The starting design is a helical minibinder of 94 residues, set against the archaeal signal recognition particle 19 kDa protein. All structures and binding effects described here are computed, and none is measured in a laboratory.

Target: MVRTRADHIVLWPSYFDTRKSRSEGRRTPKNQSIESPSAEEVHKAVKRLGFKATIDPSKSHPNAWWEKEGLVRVEKTISKAELISRVAAELKSTEGNRKLQ

Starting design: GSSSSDDADVDPKMKKKWDKVTDSIWDKVDQADDKGLSEEDQHYIFKMAVKGAKKILKKTGNAKAAKKYAEGFIDKALDNEEAREEIKKAYEAS

Co-folded model of the target and the binder:
Amino acid sequence: MVRTRADHIVLWPSYFDTRKSRSEGRRTPKNQSIESPSAEEVHKAVKRLGFKATIDPSKSHPNAWWEKEGLVRVEKTISKAELISRVAAELKSTEGNRKLQ
Amino acid sequence: GSSSSDDADVDPKMKKKWDKVTDSIWDKVDQADDKGLSEEDQHYIFKMAVKGAKKILKKTGNAKAAKKYAEGFIDKALDNEEAREEIKKAYEAS
């Protein structure tokens, strides 16, 4: 069963993760990515950019229950590609403020 | 799940070509988004296209063949709800 949620964009933290290859889900160049972003960090970046979003920190795929990276659902007002680019830049610009560990 | 964060299962000499294959896959997935396919379908399509393309690259060393496979796989999924259901089933079984 396919559910259509065309009014929202889903962002996975792996989109922005320097530790992931492109085939593992990274959508941004490594120099526009950060190390091991959490869904909470993505959510904060989305909100700082002014988008309306919700977070699902426990979302799991049916066949990948052990991969609980979480996700952020963003109300669609721009294209997914543009949103990813803006979120990547926001995560990168605030990278220095992250608590390590 | 994988704890490795590298591209070790792809021959290093093929890495640039594999990155281009993966970029082409993402471009096709963006077409799926433009057509209004769900984020779930986009995710399953991406993962299974990558899996199939990587298998072809490993078996043949032919990045063009891998790319052609992935593009055709995604094109079929864009046009056919039954194909999307089969992709979801295959993903869930893997």
């Amino acid at each position: 069963m396919v559910r259509t949620r065309a009014d929202h964009i889903v962002l996975w933290p792996s989109y922005f993760d320097t530790r992931k290859s492109r085939s593992e889900g990274r959508r941004t160049p490594k120099n526009q990515s950060i190390e091991s972003p959490s869904a909470e960090e993505v959510h904060k970046a989305v909100k700082r950019l002014g988008f309306k979003a919700t977070i699902d920190p426990s979302k799991s795929h049916p066949n990948a229950w052990w991969e609980k990276e979480g996700l952020v659902r963003v109300e669609k007002t721009i294209s997914k590609a543009e949103l990813i680019s803006r979120v990547a830049a926001e995560l990168k610009s605030t990278e220095g403020n992250r608590k390590l560990q | 799940g994988s704890s490795s964060s590298d591209d070790a299962d792809v021959d290093p000499k093929m890495k640039k070509k594999w990155d281009k294959v993966t970029d082409s896959i993402w471009d096709k997935v963006d077409q799926a988004d433009d057509k209004g396919l769900s984020e779930e379908d986009q995710h399953y399509i991406f993962k299974m296209a990558v899996k199939g393309a990587k298998k072809i690259l490993k078996k043949t060393g032919n990045a063009k063949a891998a790319k052609k496979y992935a593009e055709g796989f995604i094109d079929k999924a864009l046009d056919n709800e039954e194909a999307r259901e089969e992709i979801k089933k295959a993903y869930e079984a893997s």

The binder's first two helices lie over a short target helix and the loop after it. Binder Trp18, Thr22, Phe46 and Val50 gather around target Ser23, while binder Trp26 rests against target Gly25 and Arg27. Binder Asp23, Asp30, Asp33 and Glu39 form salt bridges with target Arg22, Arg27, Lys76 and Lys80, respectively. This design is the first reference, the running best against which each trial's mutations are compared.

What happens with Asp6 to Lys and Asp7 to Leu, in the binder's opening loop? Predicted affinity decreases. In the reference, Asp6 grazes target Glu24 and Asp7 hydrogen-bonds to target Ser21, a bond leucine's side chain cannot make. The variant has no reliable placement on the target, so its new contacts are unknown.

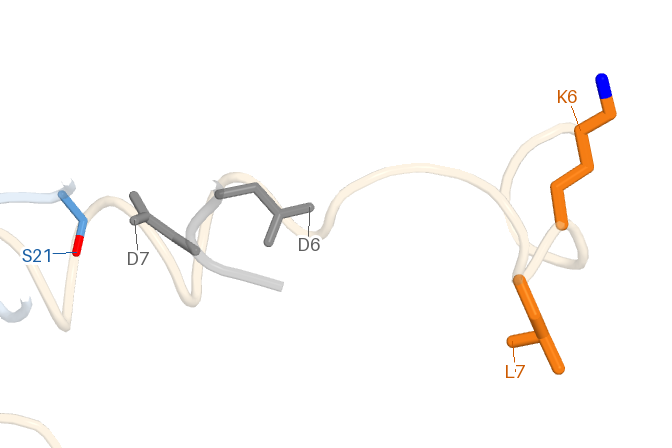
Asp6 to Lys and Asp7 to Leu, overlaid on the reference pose near target Ser21, with old side chains gray, new ones orange and target residues blue. In every panel, a dashed line is a polar contact in that particular model; the text goes by what most predictions agree on, which may be fewer bonds.

How do Gly1 to Val, Ser5 to Pro and Glu39 to Asp fare? The variant is a poorer predicted binder, with an uncertain pose. The first two positions contribute little contact, but Glu39, on helix 2, touches target Val10 and pairs with target Lys80. Aspartate keeps the charge with less reach, though the loop mutations could equally be responsible.

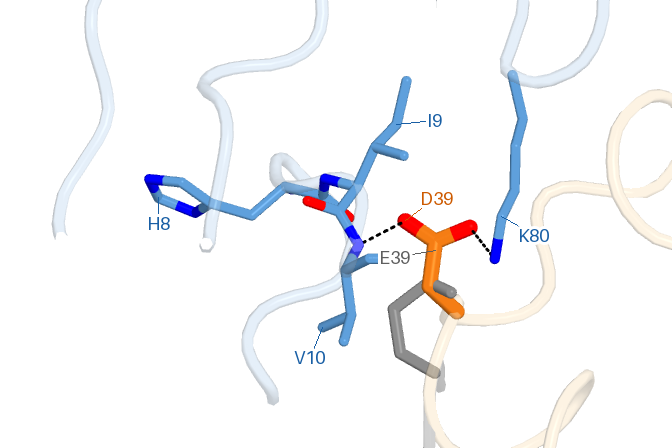
Glu39 to Asp, with target His8, Ile9, Val10 and Lys80.

What follows from Phe46 to His, Val50 to Ala and Glu92 to Gln? Predicted binding is reduced, and no dependable pose emerges. Phe46 and Val50, on helix 2, both lean on target Ser23, while Glu92 has no lasting contact. A more polar ring and a smaller side chain may loosen that packing.

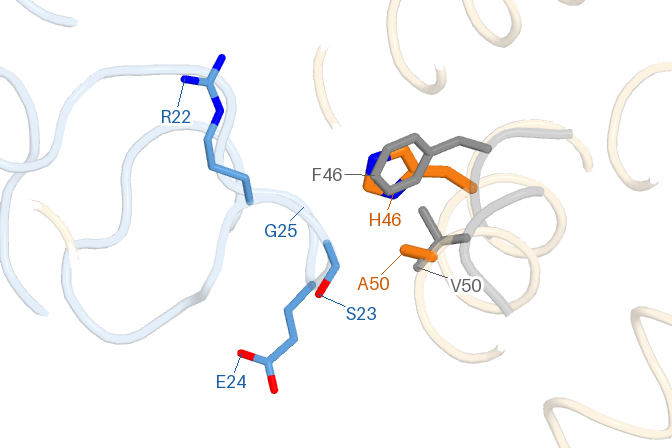
Phe46 to His and Val50 to Ala, beside target Arg22, Ser23, Glu24 and Gly25.

What about Trp26 to Met with His43 to Gln? This pair scores below the reference and cannot be placed with confidence. Trp26, on helix 1, covers target Gly25 and Arg27, whereas His43 only brushes target Trp12. Flexible methionine is probably a poor substitute for a broad ring lying against glycine and arginine.

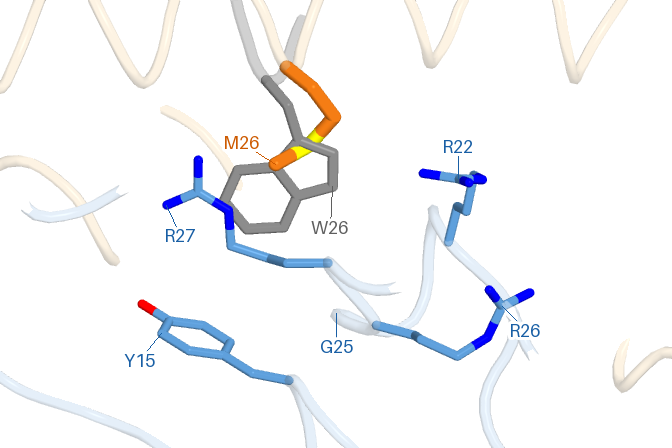
Trp26 to Met, overlaid on the reference pose near target Tyr15, Gly25 and Arg27.

How does helix 2 take Asp41 to Gln, Met48 to Ala and Val50 to Leu? Predicted affinity decreases, and the pose is unresolved. Of the original residues, only Val50 steadily touches the target, at Ser23. Leucine may fit there less well, or trimming Met48 may disturb the binder's own packing.

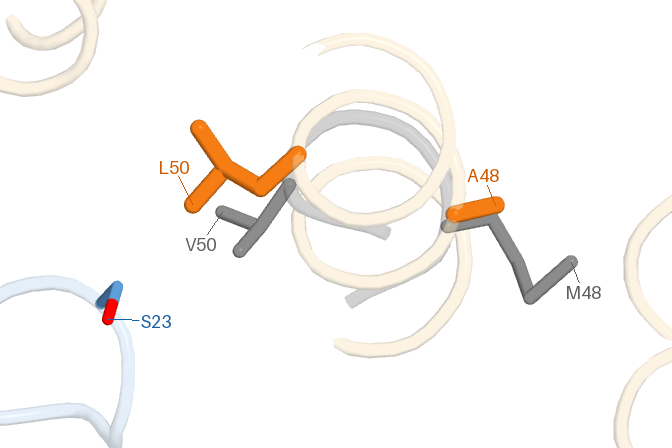
Val50 to Leu and Met48 to Ala, overlaid on the reference pose near target Ser23.

What comes of Trp26 to Leu, Asp41 to Glu and Phe46 to Lys? Predicted binding is sharply reduced, with no trustworthy pose. The rings that meet target Ser23, Gly25 and Arg27 disappear together, and lysine adds positive charge near an arginine-rich surface. Either seems a likelier cause than the conservative change at position 41, which lacks steady contact.

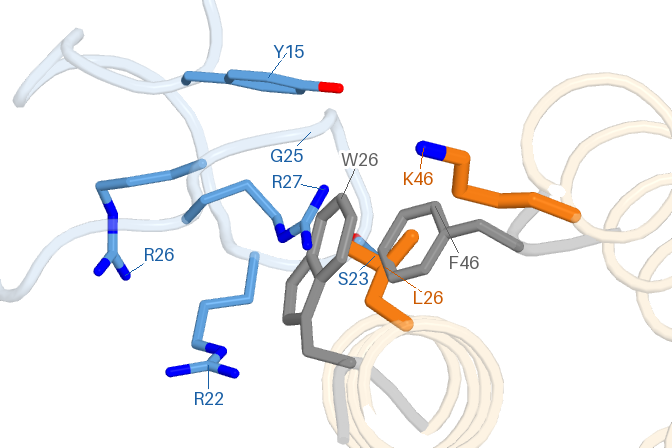
Trp26 to Leu and Phe46 to Lys, with target Arg22, Ser23, Gly25 and Arg27.

What do Thr22 to Ile and Lys47 to Phe do? Predicted affinity increases greatly, and this design becomes the reference. On helix 1, Ile22 keeps threonine's contact with target Arg22 but gives up target Ser23. On helix 2, Phe47 settles against target Glu24, which lysine only skimmed. The pose shifts: binder Phe46 leaves target Ser23, binder Asp7 moves against it, and binder Ser5 hydrogen-bonds to target Ser21 and Lys30. Added nonpolar surface may seat the helices better, but neither mutation is tested alone.

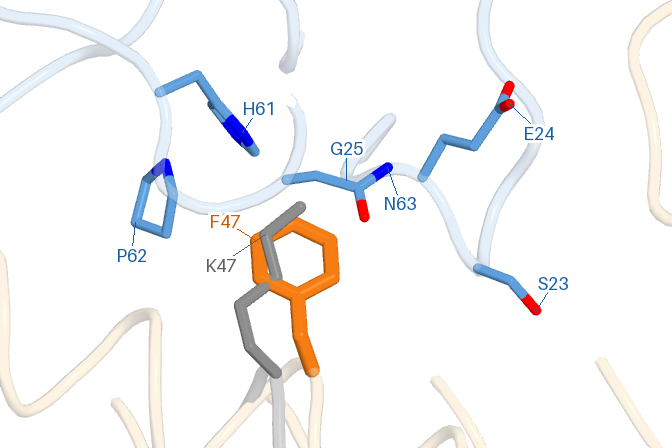
Lys47 to Phe, among target Glu24, His61, Pro62 and Asn63.

How do the neighbouring mutations Ile22 to Glu and Asp23 to Asn turn out? The result is a far poorer predicted binder whose placement is unclear. Both original residues engage target Arg22, one by packing and the other by a salt bridge. Moving the negative charge one position along apparently cannot replace that arrangement.

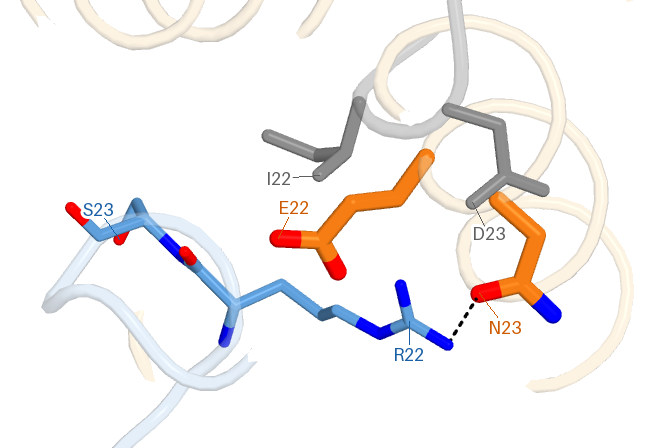
Ile22 to Glu and Asp23 to Asn, beside target Arg22 and Ser23.

What is the effect of Asp30 to Val, Asp34 to Ser and Phe47 to Asp? The variant scores far below the reference and finds no convincing pose. Valine cannot keep Asp30's salt bridge to target Arg27, and aspartate lacks the ring that rests on target Glu24. Asp34 has only a faint contact, with target Ala6, so the other losses probably matter more.

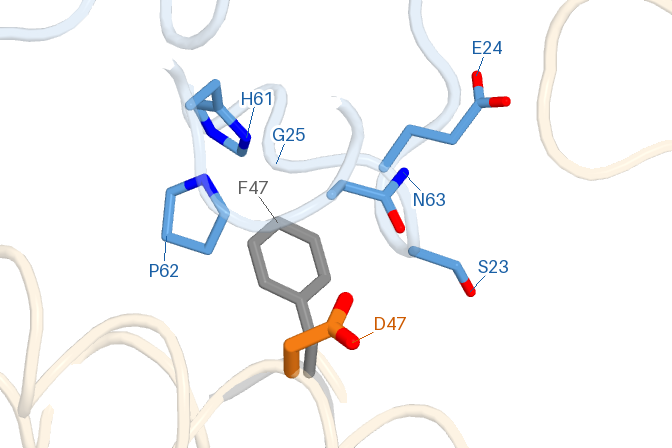
Phe47 to Asp, overlaid on the reference pose near target Glu24, His61, Pro62 and Asn63.

Where do Asp19 to Pro, Phe47 to Val and Tyr91 to Gln lead? Predicted affinity decreases steeply, leaving the pose in doubt. Proline removes Asp19's salt bridge to target Arg22 and may distort helix 1. Valine offers target Glu24 less surface than phenylalanine, while Tyr91 only grazes target Ala64 and Trp65 to begin with.

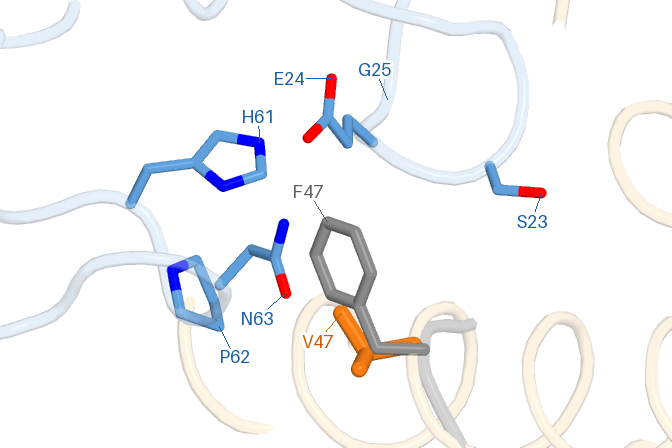
Phe47 to Val, overlaid on the reference pose near target Glu24, His61, Pro62 and Asn63.

And Ile22 to Lys together with Lys54 to Arg? Predicted binding is greatly reduced, without a settled pose. Ile22 lies against target Arg22, where a lysine could be repelled. Lys54 hydrogen-bonds to target Ser23, and the bulkier arginine may not preserve that geometry.

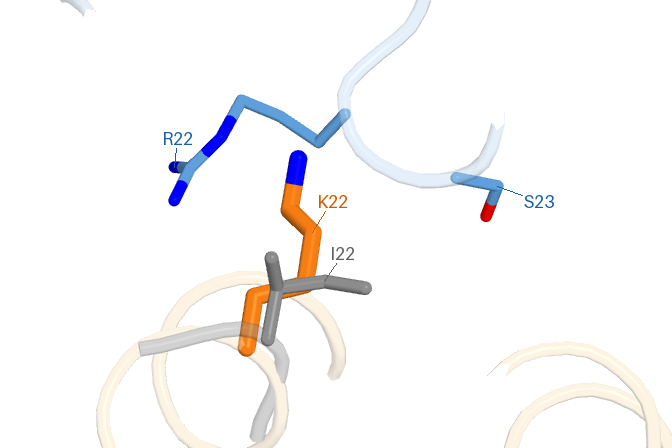
Ile22 to Lys, overlaid on the reference pose beside target Arg22 and Ser23.

What happens with Asp11 to Pro, Glu39 to Asp and His43 to Met? This is a better predicted binder, and it becomes the reference. Met43 keeps histidine's contact with target Trp12 and also reaches target Trp66, plausibly because a flexible nonpolar chain fits well against these rings. Asp39 retains the contact with target Val10 and the salt bridge to target Arg73, but loses the bridge to target Arg5. Position 11 stays off the interface. Aspartate at 39, part of an earlier losing trial, is evidently acceptable in this setting.

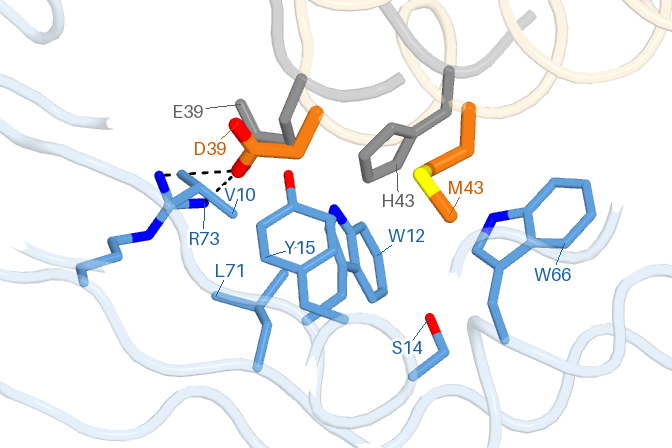
Glu39 to Asp and His43 to Met, with target Val10, Trp12, Trp66 and Arg73.

How does the design respond to Trp26 to Leu, Met43 to Phe and Tyr91 to Phe? Predicted affinity decreases markedly, and no credible pose is found. Trp26 by now spans target Tyr15, Gly25 and Arg27, more than leucine is likely to cover. A rigid ring at 43 may also fit target Trp12 and Trp66 poorly, and position 91, against that same Trp66, loses its hydroxyl.

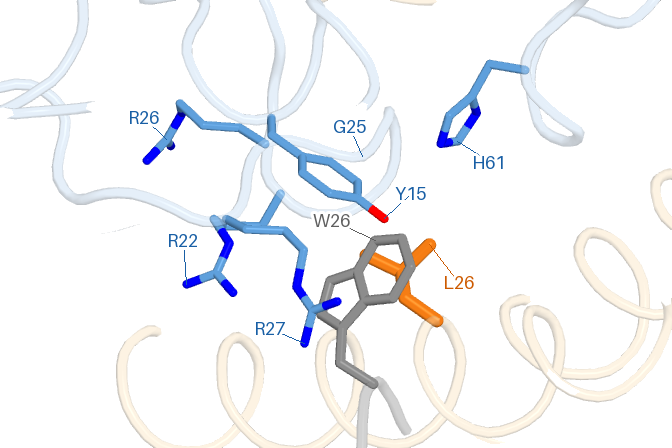
Trp26 to Leu, with target Tyr15, Gly25 and Arg27.

What do Ile22 to Val, Asp30 to Asn and Glu92 to Lys bring? The variant scores below the reference. Asn30 hydrogen-bonds to target Arg27, but aspartate's salt bridges to that residue and target Lys80 are gone, suggesting that the charge matters. Val22 still meets target Arg22 and adds target Ser23, and position 92 stays against target Asn63. Binder Phe46 regains target Ser23, while binder Asp6 and Asp7 lose their holds on target Arg26 and Ser23.

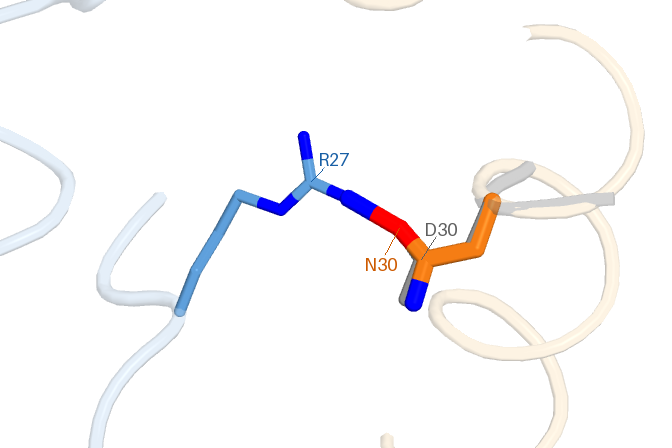
Asp30 to Asn beside target Arg27, with the reference overlaid on the new pose.

What about Ser3 to Gly, Leu37 to Val and Tyr44 to Arg? Predicted binding is improved, and all three mutations enter the reference. The first two lie in loops without steady target contact. On helix 2, Arg44 rests on target Pro62, whereas tyrosine met target Trp66. Binder Met43 trades target Trp66 for His61, and binder Asp39 leaves target Val10 for Leu71 and a salt bridge with Lys59. Binder Glu40 also escapes the like charge of target Glu67, so the gain may come from this wider rearrangement.

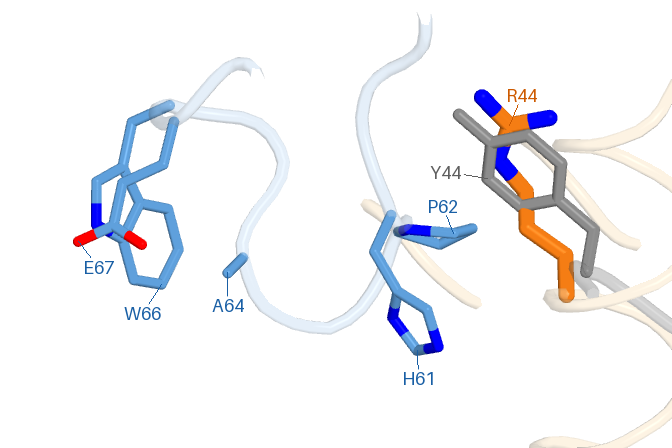
Tyr44 to Arg, with target His61, Pro62, Trp66 and Glu67.

How do Asp7 to Phe, Ile22 to Gln and Asp34 to His compare? They give a much poorer predicted binder. Asp7 hydrogen-bonds to target Ser23 and its backbone, but Phe7 makes no lasting contact. Binder Asp6 also loses target Arg22 and Arg26, and binder Lys54 loses target Ser23, so the polar network around the opening loop seems to unravel. Gln22 still touches target Arg22, and His34 merely brushes target Lys76.

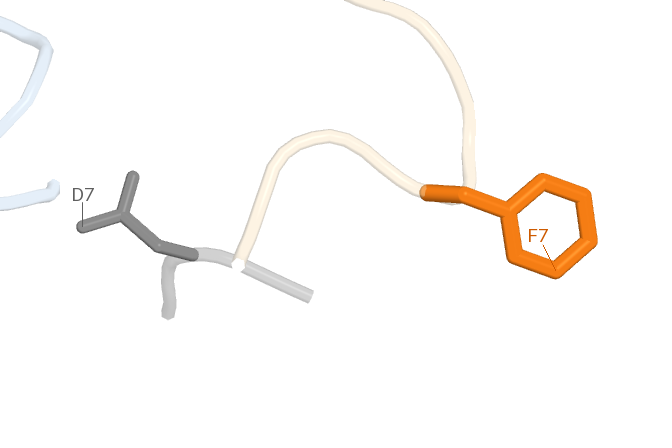
Asp7 to Phe, with the reference overlaid on the new pose and no target residue close enough to draw.

What results from Trp26 to Arg and Phe47 to Lys? Predicted affinity decreases substantially. Arg26 of the binder loses target Tyr15 and Gly25 and sits against the like-charged target Arg27. Lys47 hydrogen-bonds to the backbone of target Glu24 and touches target Trp65, but abandons phenylalanine's contacts with target His61, Pro62 and Asn63. The pose shifts, breaking the salt bridges from binder Asp30 and Asp39 to target Lys80 and Lys59. Repulsion and lost packing probably both contribute.

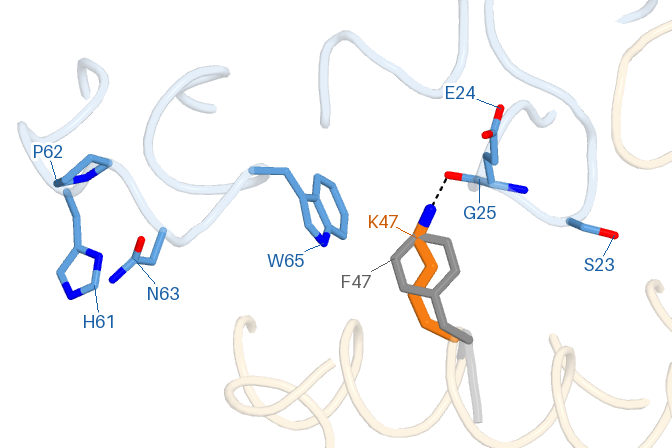
Phe47 to Lys, with target Glu24, His61, Pro62, Asn63 and Trp65.

What is the outcome of Asp33 to Gln, Glu40 to Asn and Phe47 to Glu? Predicted binding is essentially unchanged, and the reference stays. Glu47 gives up the ring's packing and only grazes target Trp66. However, Gln33 gains a hydrogen bond to the backbone of target His8, and Asn40 swaps a salt bridge with target Lys59 for hydrogen bonds to target Trp66 and Glu67. Binder Met43 and Tyr91 move from target Pro62 to Trp66. These new contacts may compensate, so the ring at 47 is not indispensable.

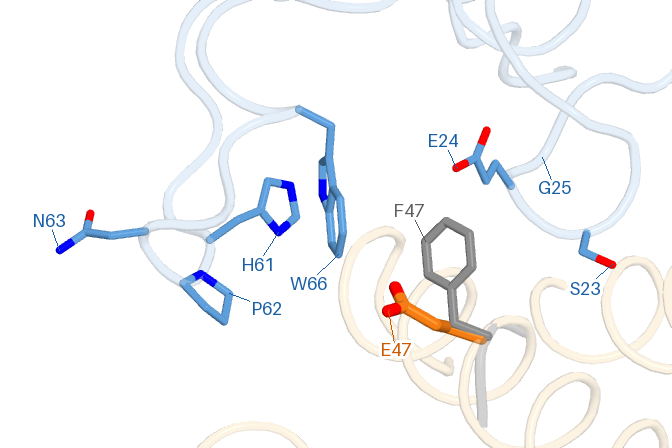
Phe47 to Glu, with target Glu24, His61, Pro62, Asn63 and Trp66.

How do Asp19 to Gln, Lys35 to Glu and Gln42 to Trp fare? The variant scores far below the reference. Glu35, in a loop, gains a salt bridge to target Arg3, and position 42 remains off the interface. Neutral Gln19 loses the bridge to target Arg22, binder Asp6 loses its bond to that arginine's backbone, and binder Asp39 and Phe46 lose target Lys59 and Gly25. The new peripheral pairing apparently cannot offset these losses.

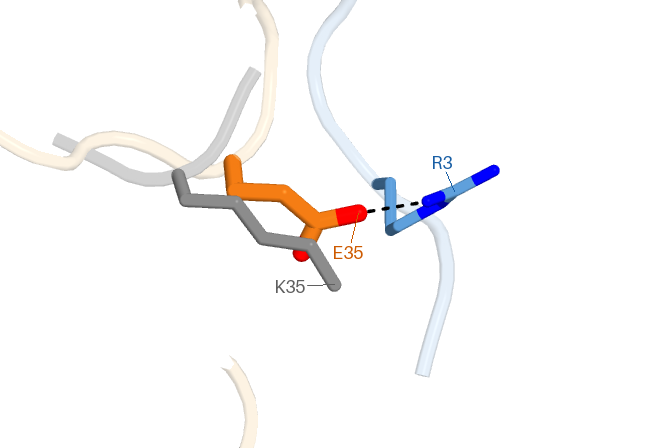
Lys35 to Glu, beside target Arg3.

The best design overall carries Ser3 to Gly, Asp11 to Pro, Thr22 to Ile, Leu37 to Val, Glu39 to Asp, His43 to Met, Tyr44 to Arg and Lys47 to Phe. It is a far better predicted binder than the start, with a confidently modelled interface.

Final design: GSGSSDDADVPPKMKKKWDKVIDSIWDKVDQADDKGVSDEDQMRIFFMAVKGAKKILKKTGNAKAAKKYAEGFIDKALDNEEAREEIKKAYEAS

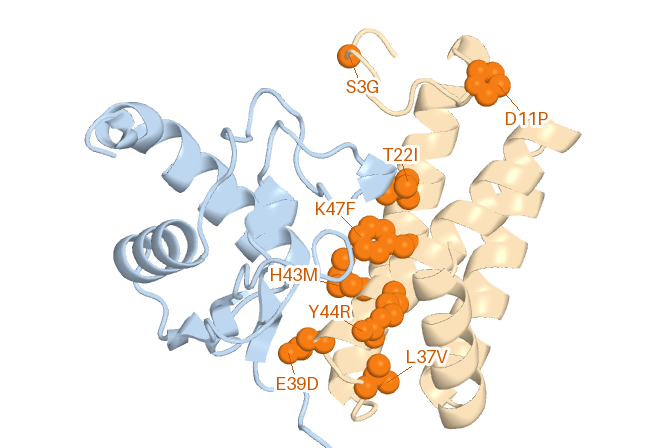
The whole final complex, with the target pale blue, the binder pale orange and side chains that differ from the start as orange spheres.

What does this target want from a binder? Although no mutation is tested alone, the predictions favor acidic side chains facing its basic residues: binder Asp19 and Asp23 at target Arg22, Asp30 at target Arg27 and Lys80, Asp39 at target Lys59 and Arg73, and Asp6 at target Arg26. Binder Asp7 and Lys54 supply hydrogen bonds to target Ser23.

They also favor close packing, with a broad tryptophan at binder position 26 over target Tyr15, Gly25 and Arg27, isoleucine at 22 against target Arg22, and Phe46 and Val50 beside target Gly25 and Ser23. Binder Met43, Arg44, Phe47 and Tyr91 gather around the target's Pro62 loop, where a more polar arrangement does about as well. The changes to avoid, on these predictions, are replacing Trp26, neutralizing the aspartates that meet target Arg22 and Arg27, putting positive charge against those arginines, and making position 7 hydrophobic.